Designing a minibinder for a Rhizobacter DUF3168 protein

The target was a DUF3168 domain-containing protein from an unclassified Rhizobacter.

Target sequence: MSIQVNTTHERILQRIDQALQALQAAGTDAAVRVHRGRVDAFGADELPAINIRRSTGQAEAFADMVSRGLMEFELDFHVRGDDWETAADRLHLQAHRAIAVDAGLNTLGRGLRCTRTEPRAEGGDETIGRLTATYQVQALTRGSDLALVS

Starting binder sequence: SEAEKIAKKIKKQIKKAKSLDDIRKILKKLRKLIKDPDADPDVLEELASKLQLALAAIAIKKGIEIDDPKLMKINQKLLKAFKKIMKLQNQ

Predicted complex (target, then binder):
Amino acid sequence: MSIQVNTTHERILQRIDQALQALQAAGTDAAVRVHRGRVDAFGADELPAINIRRSTGQAEAFADMVSRGLMEFELDFHVRGDDWETAADRLHLQAHRAIAVDAGLNTLGRGLRCTRTEPRAEGGDETIGRLTATYQVQALTRGSDLALVS
Amino acid sequence: SEAEKIAKKIKKQIKKAKSLDDIRKILKKLRKLIKDPDADPDVLEELASKLQLALAAIAIKKGIEIDDPKLMKINQKLLKAFKKIMKLQNQ
Repeated sequence: MSIQVNTTHERILQRIDQALQALQAAGTDAAVRVHRGRVDAFGADELPAINIRRSTGQAEAFADMVSRGLMEFELDFHVRGDDWETAADRLHLQAHRAIAVDAGLNTLGRGLRCTRTEPRAEGGDETIGRLTATYQVQALTRGSDLALVS
Repeated sequence: SEAEKIAKKIKKQIKKAKSLDDIRKILKKLRKLIKDPDADPDVLEELASKLQLALAAIAIKKGIEIDDPKLMKINQKLLKAFKKIMKLQNQ
């Protein structure tokens, strides 16, 4: 008999993290490193990198999402170079495909979709870019127990 | 135990998987192990997660599209496996 100690929302983020490890395992063009909840700035030697985090949401929008069973999270794609927007777009596509096919995620939630992207870059000797993709997914939770999935 | 030996064998096969056919064969073995009352549901979830990772890595490396019929069929069976494991964990 197993005891579930994580909420469905936390298990969803764990599945996202696990799914994105496929980019490392596939041995694609750049060594991508996946982080969960990174708060420190990335150094150039750590790029490209993906950071997974819960959205900070506005209070009123957050309450509405919770009442509807919606969970919001963000993927930050950190890249460098003059062509950073193309690099971030490619990394986003690979990440999206990895999480879209994750069967374990599909037992915990429904309707996964990217709702917006926000590019941001900082100049210097080399451009450092970040593309933040915001995702929504409907978490499959039972009303009185955040760890149960119906 | 016998269930633990089978689980270790599946784990090793996952590490060596290189094709969708490899994944399909391993998934068949995992689905049989899920029916074994001696199998630990938490070990079963670990195996399913590792198999999902291997499937995703193969799909990415080989450029297999999300709507590929073979990939979709494997995903459907893997989803069923995850659901059965979840039921065992909630008992």

All structures and changes in binding described here were predicted by computation, and none was measured.

Mutant 1. The substitutions L79R, F82Y and N90H, all in the binder's fourth helix, were together predicted to destabilize the complex. Leu79 had rested against the target's Asn106 and Thr107, whereas arginine reached only Asn106. Tyr82 kept the phenylalanine's contacts with target Ala103, Gly104 and Thr107 and added a hydrogen bond to Arg15. His90 met target Leu148, where asparagine had had no steady partner, and the binder's Glu45 gained a salt bridge to target Arg11. New contacts therefore did not guarantee a better design. Putting a charge in place of Leu79 may have been the cost, but the three effects could not be separated. The starting design remained the incumbent, the best design so far.

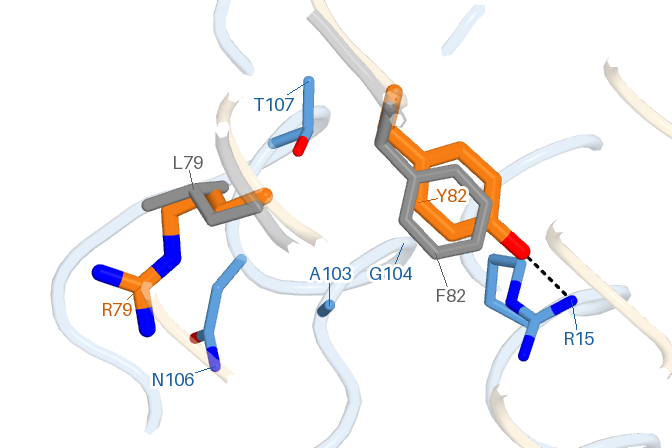
F82Y and L79R near target Arg15, Ala103, Gly104, Asn106 and Thr107, with old side chains in gray, new ones in orange and target residues in blue. Dashes in these pictures mark polar contacts in a single prediction; the text goes by what most predictions agree on, which may be fewer bonds.

Mutant 2. In terms of predicted binding, K61N, I66P and Q91R together were neither a gain nor a loss. Binder position 61, in the third helix, only grazed target Ala26 before and after, and the same held for the terminal position 91 and target Met1. In the loop after the third helix, Ile66 had lain against the target's Arg97 and Val101, and proline retained only Arg97. That nonpolar contact may have been enough. The incumbent stayed.

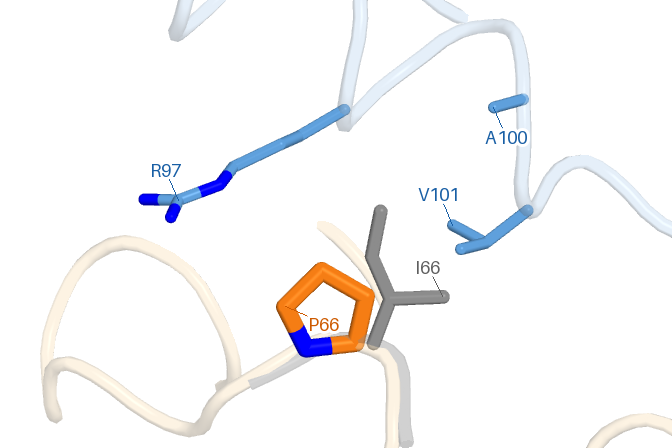
I66P beside target Arg97, Ala100 and Val101.

Mutant 3. Taken alone, Q52R was predicted to bind far less tightly than the incumbent. Gln52, in the binder's third helix, had donated hydrogen bonds to the backbone of target Val101 and Ala103 while lying against Asp102 and Ala103. With arginine, the binder could not be placed reliably on the target, so no new contacts could be read. A longer, positively charged side chain probably fitted poorly so close to the target's backbone and its Arg15. The substitution was dropped.

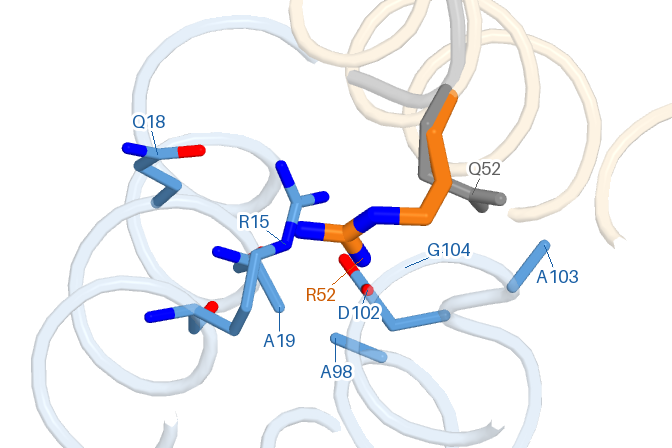
Q52R laid onto the earlier design's pose, with target Arg15, Gln18, Asp102, Ala103 and Gly104.

Mutant 4. The computed outcome of L79Y was a more stable complex. Like the leucine before it, the tyrosine lay against the target's Asn106 and Thr107. Its broad ring and hydroxyl plausibly suited these partly polar residues better. Other contacts shifted too: the binder's Lys83 reached target Thr107 as Phe82 left it, and the binder's Ile60 gained target Leu23. This mutant became the incumbent.

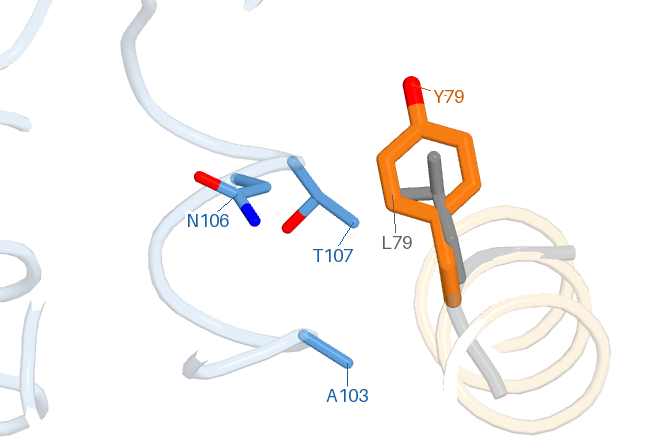
L79Y beside target Ala103, Asn106 and Thr107.

Mutant 5. For modelled binding, the combination of E45D, F82V and Q89M was a step backward. In the binder's third helix, Glu45 had brushed target Arg11, and the shorter aspartate found no steady partner. In the fourth, Phe82 had covered target Ala103 and Gly104, but valine touched Thr107 instead. Gln89 had contacted target Ser2 and formed a backbone hydrogen bond with it, while methionine only skimmed it. The binder's Gln52 gained hydrogen bonds to target Arg15 and Gly104, apparently without making up the difference. Losing the ring at 82 was a plausible cause, though not an isolated one, and none of the three substitutions was kept.

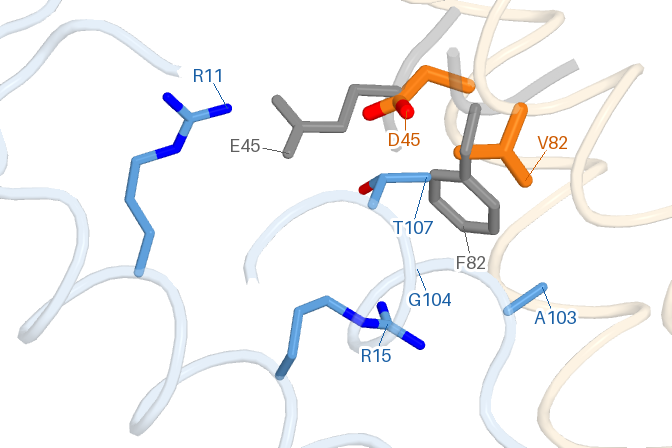
F82V and E45D with target Arg11, Arg15, Ala103, Gly104 and Thr107.

Mutant 6. On its own, the A56M variant was expected to bind more tightly than the incumbent. Ala56, in the binder's third helix, had made only marginal contact with target Ala22. Methionine extended to target Val101. Its long, flexible, nonpolar side chain probably filled space that alanine had left empty, burying more hydrophobic surface. A56M was carried forward alongside L79Y.

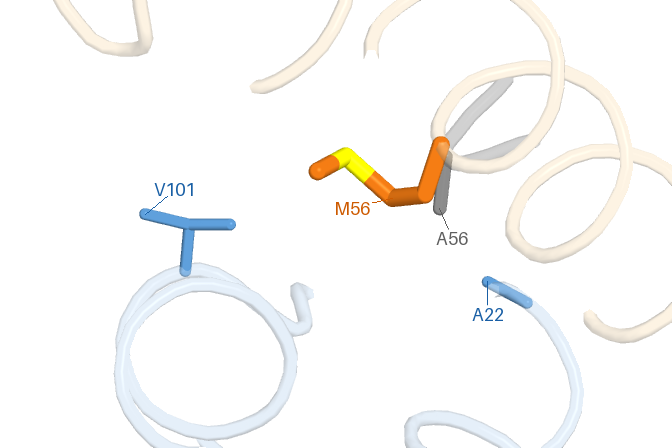
A56M with target Ala22 and Val101.

Mutant 7. D42N was predicted to leave the stability of the complex about unchanged. Asp42, near the start of the binder's third helix, had just reached target Ser2, and asparagine formed a hydrogen bond with it. A bond to a loop at the end of a chain competes with water, which may explain why it brought no clear benefit. Asp42 was retained.

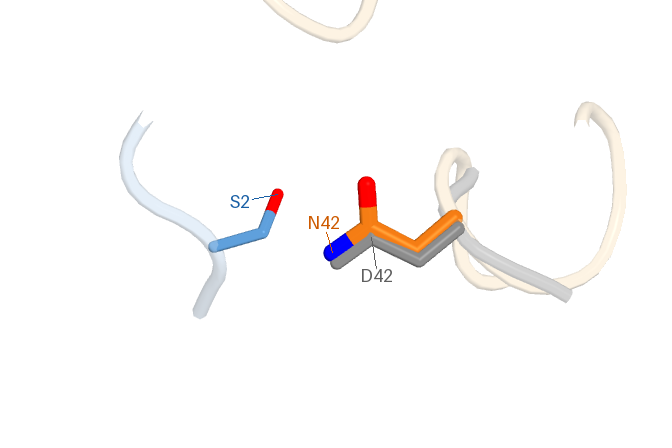
D42N beside target Ser2.

Mutant 8. In terms of computed binding, Q52A was about level with the incumbent. The binder's Gln52 had lain against target Asp102 and hydrogen-bonded to the backbone of Ala103. Alanine gave up that bond and kept only faint contact with Asp102 and Arg15. The glutamine thus seemed to add little net strength, and the result with Q52R more likely reflected what arginine introduced than what was lost with glutamine. The incumbent was unchanged.

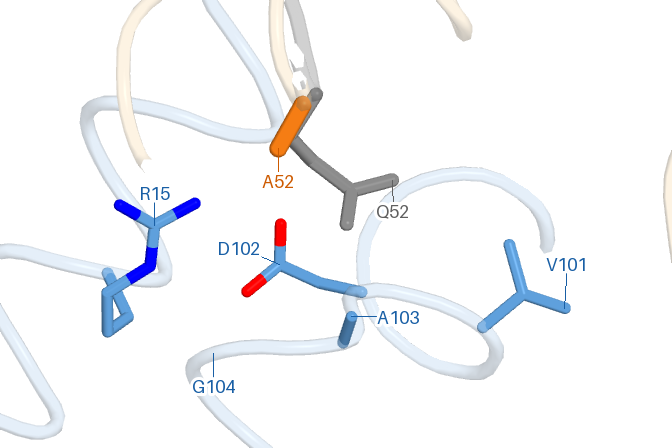
Q52A with target Arg15, Val101, Asp102, Ala103 and Gly104.

Mutant 9. By itself, Q89F was predicted to bind about as tightly as the incumbent. Gln89, near the end of the binder's fourth helix, had touched target Ser2, and phenylalanine touched both Ser2 and Gln4. These polar residues near the target's N-terminus presumably offered the ring little hydrophobic surface to bury. The substitution was not adopted.

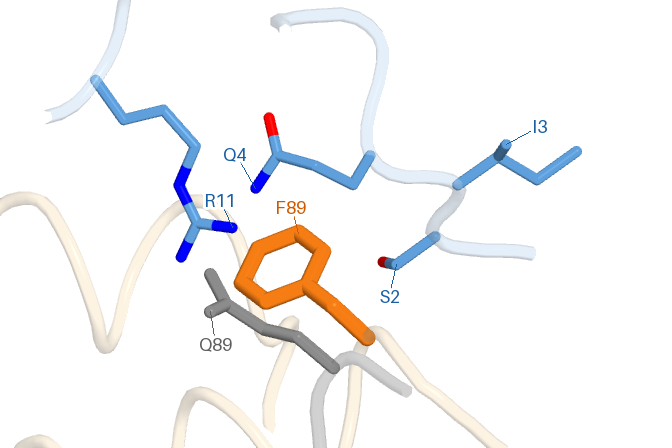
Q89F with target Ser2, Ile3, Gln4 and Arg11.

Mutant 10. The predicted outcome of K61L, I66V and M86L was a less stable complex. Binder position 61 remained in slight contact with target Ala26, and position 86, in the fourth helix, still met target Val149. The clearest change was in the binder's loop, where Ile66 had sat firmly against target Arg97 and Val101 and the shorter valine scarcely reached either. This suggested that nonpolar character was not sufficient without reach, although the other substitutions could have contributed. All three were discarded.

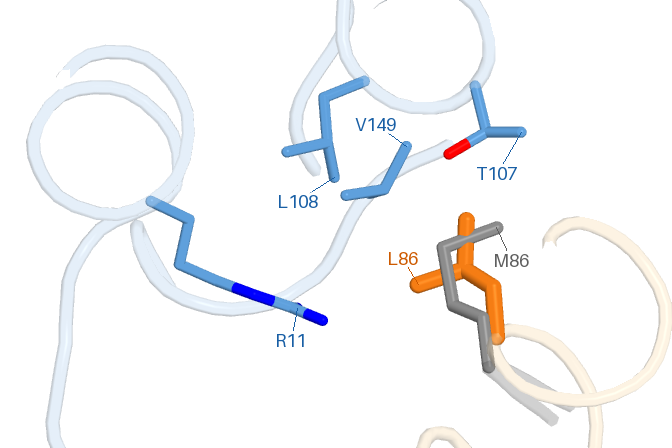
M86L with target Arg11, Thr107, Leu108 and Val149.

Mutant 11. As far as predicted binding went, Y79M was a step down from the incumbent. The binder's Tyr79 had spanned target Asn106 and Thr107, but methionine kept only Asn106, as arginine had in mutant 1. New contacts farther along the helix, from Met86 to target Leu108 and from Asn90 to target Leu148, did not appear to compensate. The position seemed to need a side chain that covered both neighbours, which the ring did best among those tried. Tyr79 stayed.

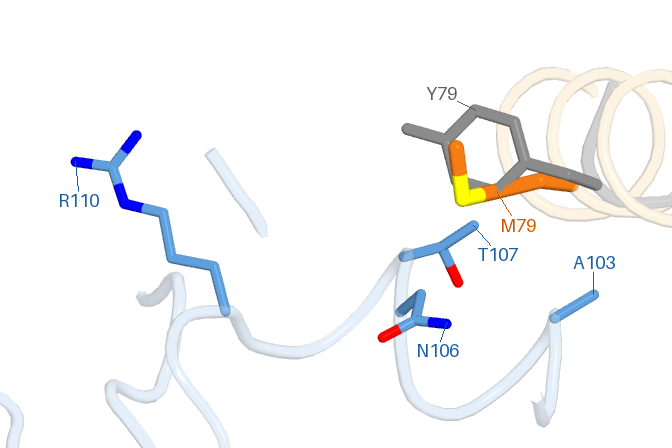
Y79M with target Ala103, Asn106, Thr107 and Arg110.

Mutant 12. Taken alone, the I66K variant was expected to bind less tightly than the incumbent. The binder's Ile66 had contacted target Arg97 and Val101, whereas lysine lost Arg97 and only brushed Val101. Like charges may have kept the lysine away from the arginine. A new hydrogen bond between the binder's Tyr79 and target Arg110 did not rescue the design, and isoleucine was kept.

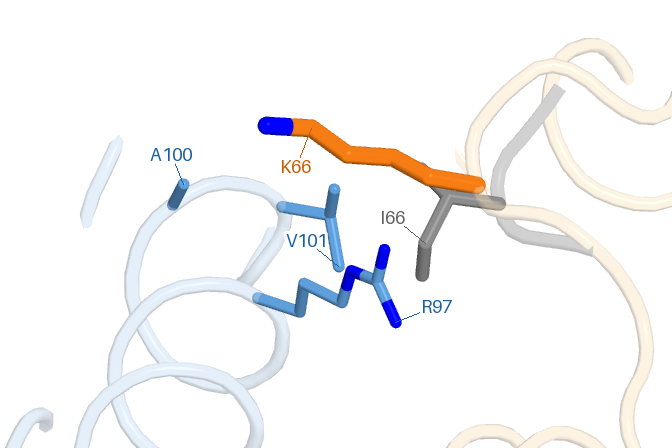
I66K beside target Arg97, Ala100 and Val101.

Mutant 13. F82G was computed to destabilize the complex severely. The binder's Phe82 had covered target Ala103 and Gly104, and with glycine no dependable bound structure emerged. Such small target residues leave room for a large ring to lie close to their backbone. Glycine removed that cover and, as a poor helix former, may also have loosened the binder's fourth helix. The incumbent stood.

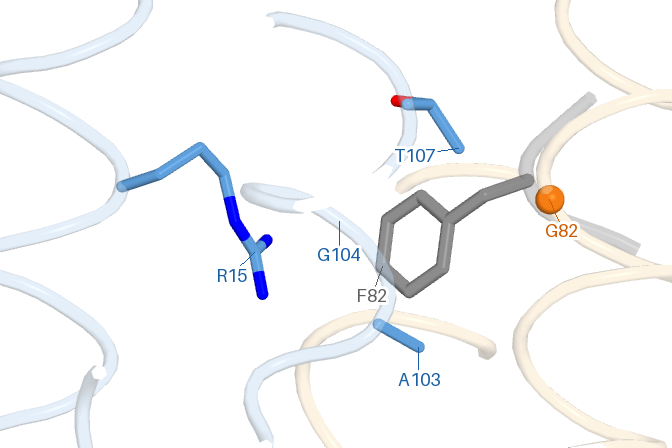
F82G with target Arg15, Ala103, Gly104 and Thr107.

Mutant 14. In terms of predicted binding, L53Y, A57V and K83Q together improved on the incumbent. In the binder's third helix, Leu53 had touched only target Gln21, while tyrosine stretched across Gln18, Gln21 and Ala22. Position 57 moved from target Ala25 to Ala22 on becoming valine. In the fourth helix, Gln83 made weaker contact with target Thr107 than lysine had, and the binder's Phe82 regained that residue. The binder's Ser49 also gained a backbone hydrogen bond with target Gln18, and Lys61 settled against target Ala26, although Ile60 lost target Ala22. Fuller coverage of this alanine-rich target helix was a reasonable explanation, but no single substitution could be credited. All three were carried forward.

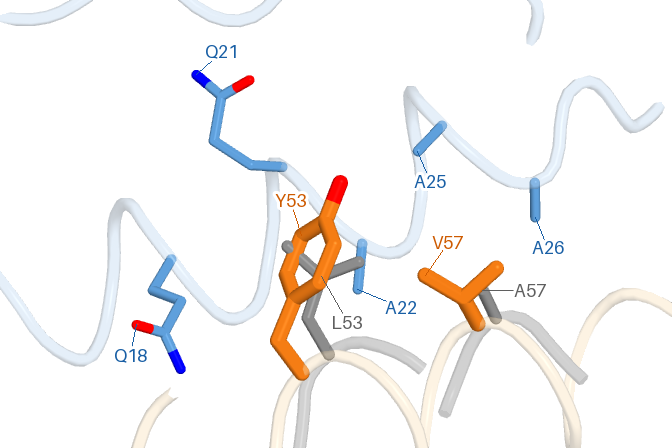
L53Y and A57V with target Gln18, Gln21, Ala22, Ala25 and Ala26.

Mutant 15. Taken as a whole, the variant with I66R, F82D and Q91M was predicted to bind far less tightly than the incumbent. The binder's Ile66 had contacted target Arg97, Phe82 had covered target Ala103, Gly104 and Thr107, and Gln91 had shared a main-chain hydrogen bond with target Met1. The mutant gave no trustworthy pose. Arginine beside Arg97 and a carboxylate in place of the ring were both likely liabilities, consistent with I66K and F82G, though their shares were unknown. The mutant was rejected.

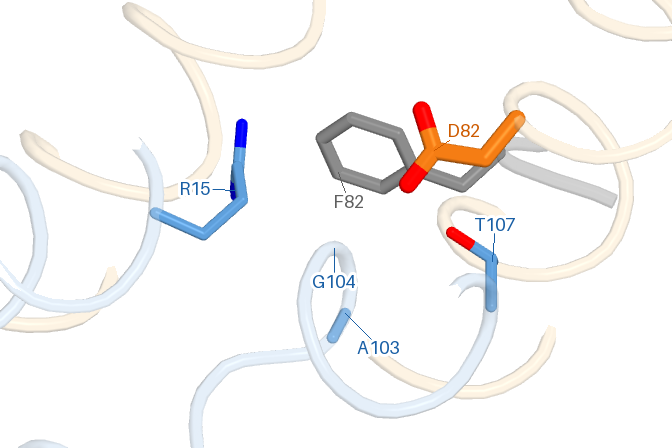
F82D with target Arg15, Ala103, Gly104 and Thr107.

The best design overall was mutant 14, which carried L53Y, A56M, A57V, L79Y and K83Q. It was predicted to bind far better than the starting design, and its interface was modelled with confidence.

Final binder sequence: SEAEKIAKKIKKQIKKAKSLDDIRKILKKLRKLIKDPDADPDVLEELASKLQYALMVIAIKKGIEIDDPKLMKINQKLYKAFQKIMKLQNQ

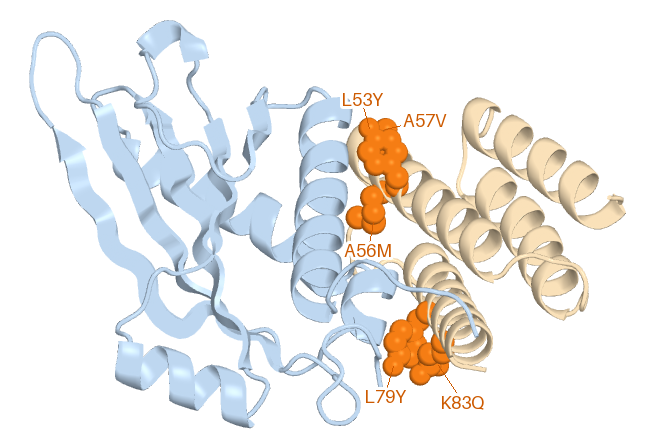
The whole final complex, with the target in pale blue, the binder in pale orange and the side chains that differ from the start as orange spheres.

For this target, the predictions favored close coverage of two helical patches by large, uncharged side chains on the binder's third and fourth helices. On the patch from target Val101 to Thr107, they favored methionine at binder position 56 to reach Val101, tyrosine at 79 to span Asn106 and Thr107, and phenylalanine at 82 over Ala103 and Gly104. On the patch from target Gln18 to Ala26, they favored Tyr53 and Val57 alongside the original Ile60, though these two were tested only jointly with Gln83. Binder position 66 did best with a nonpolar residue that stayed against target Arg97, such as isoleucine, and position 52 accepted glutamine or alanine.

The predictions argued against arginine at 52, positive charge at 66, side chains at 79 that let go of target Thr107, and removal of the ring at 82. Extra contacts from binder positions 42 and 89 to the target's N-terminus brought no clear predicted gain.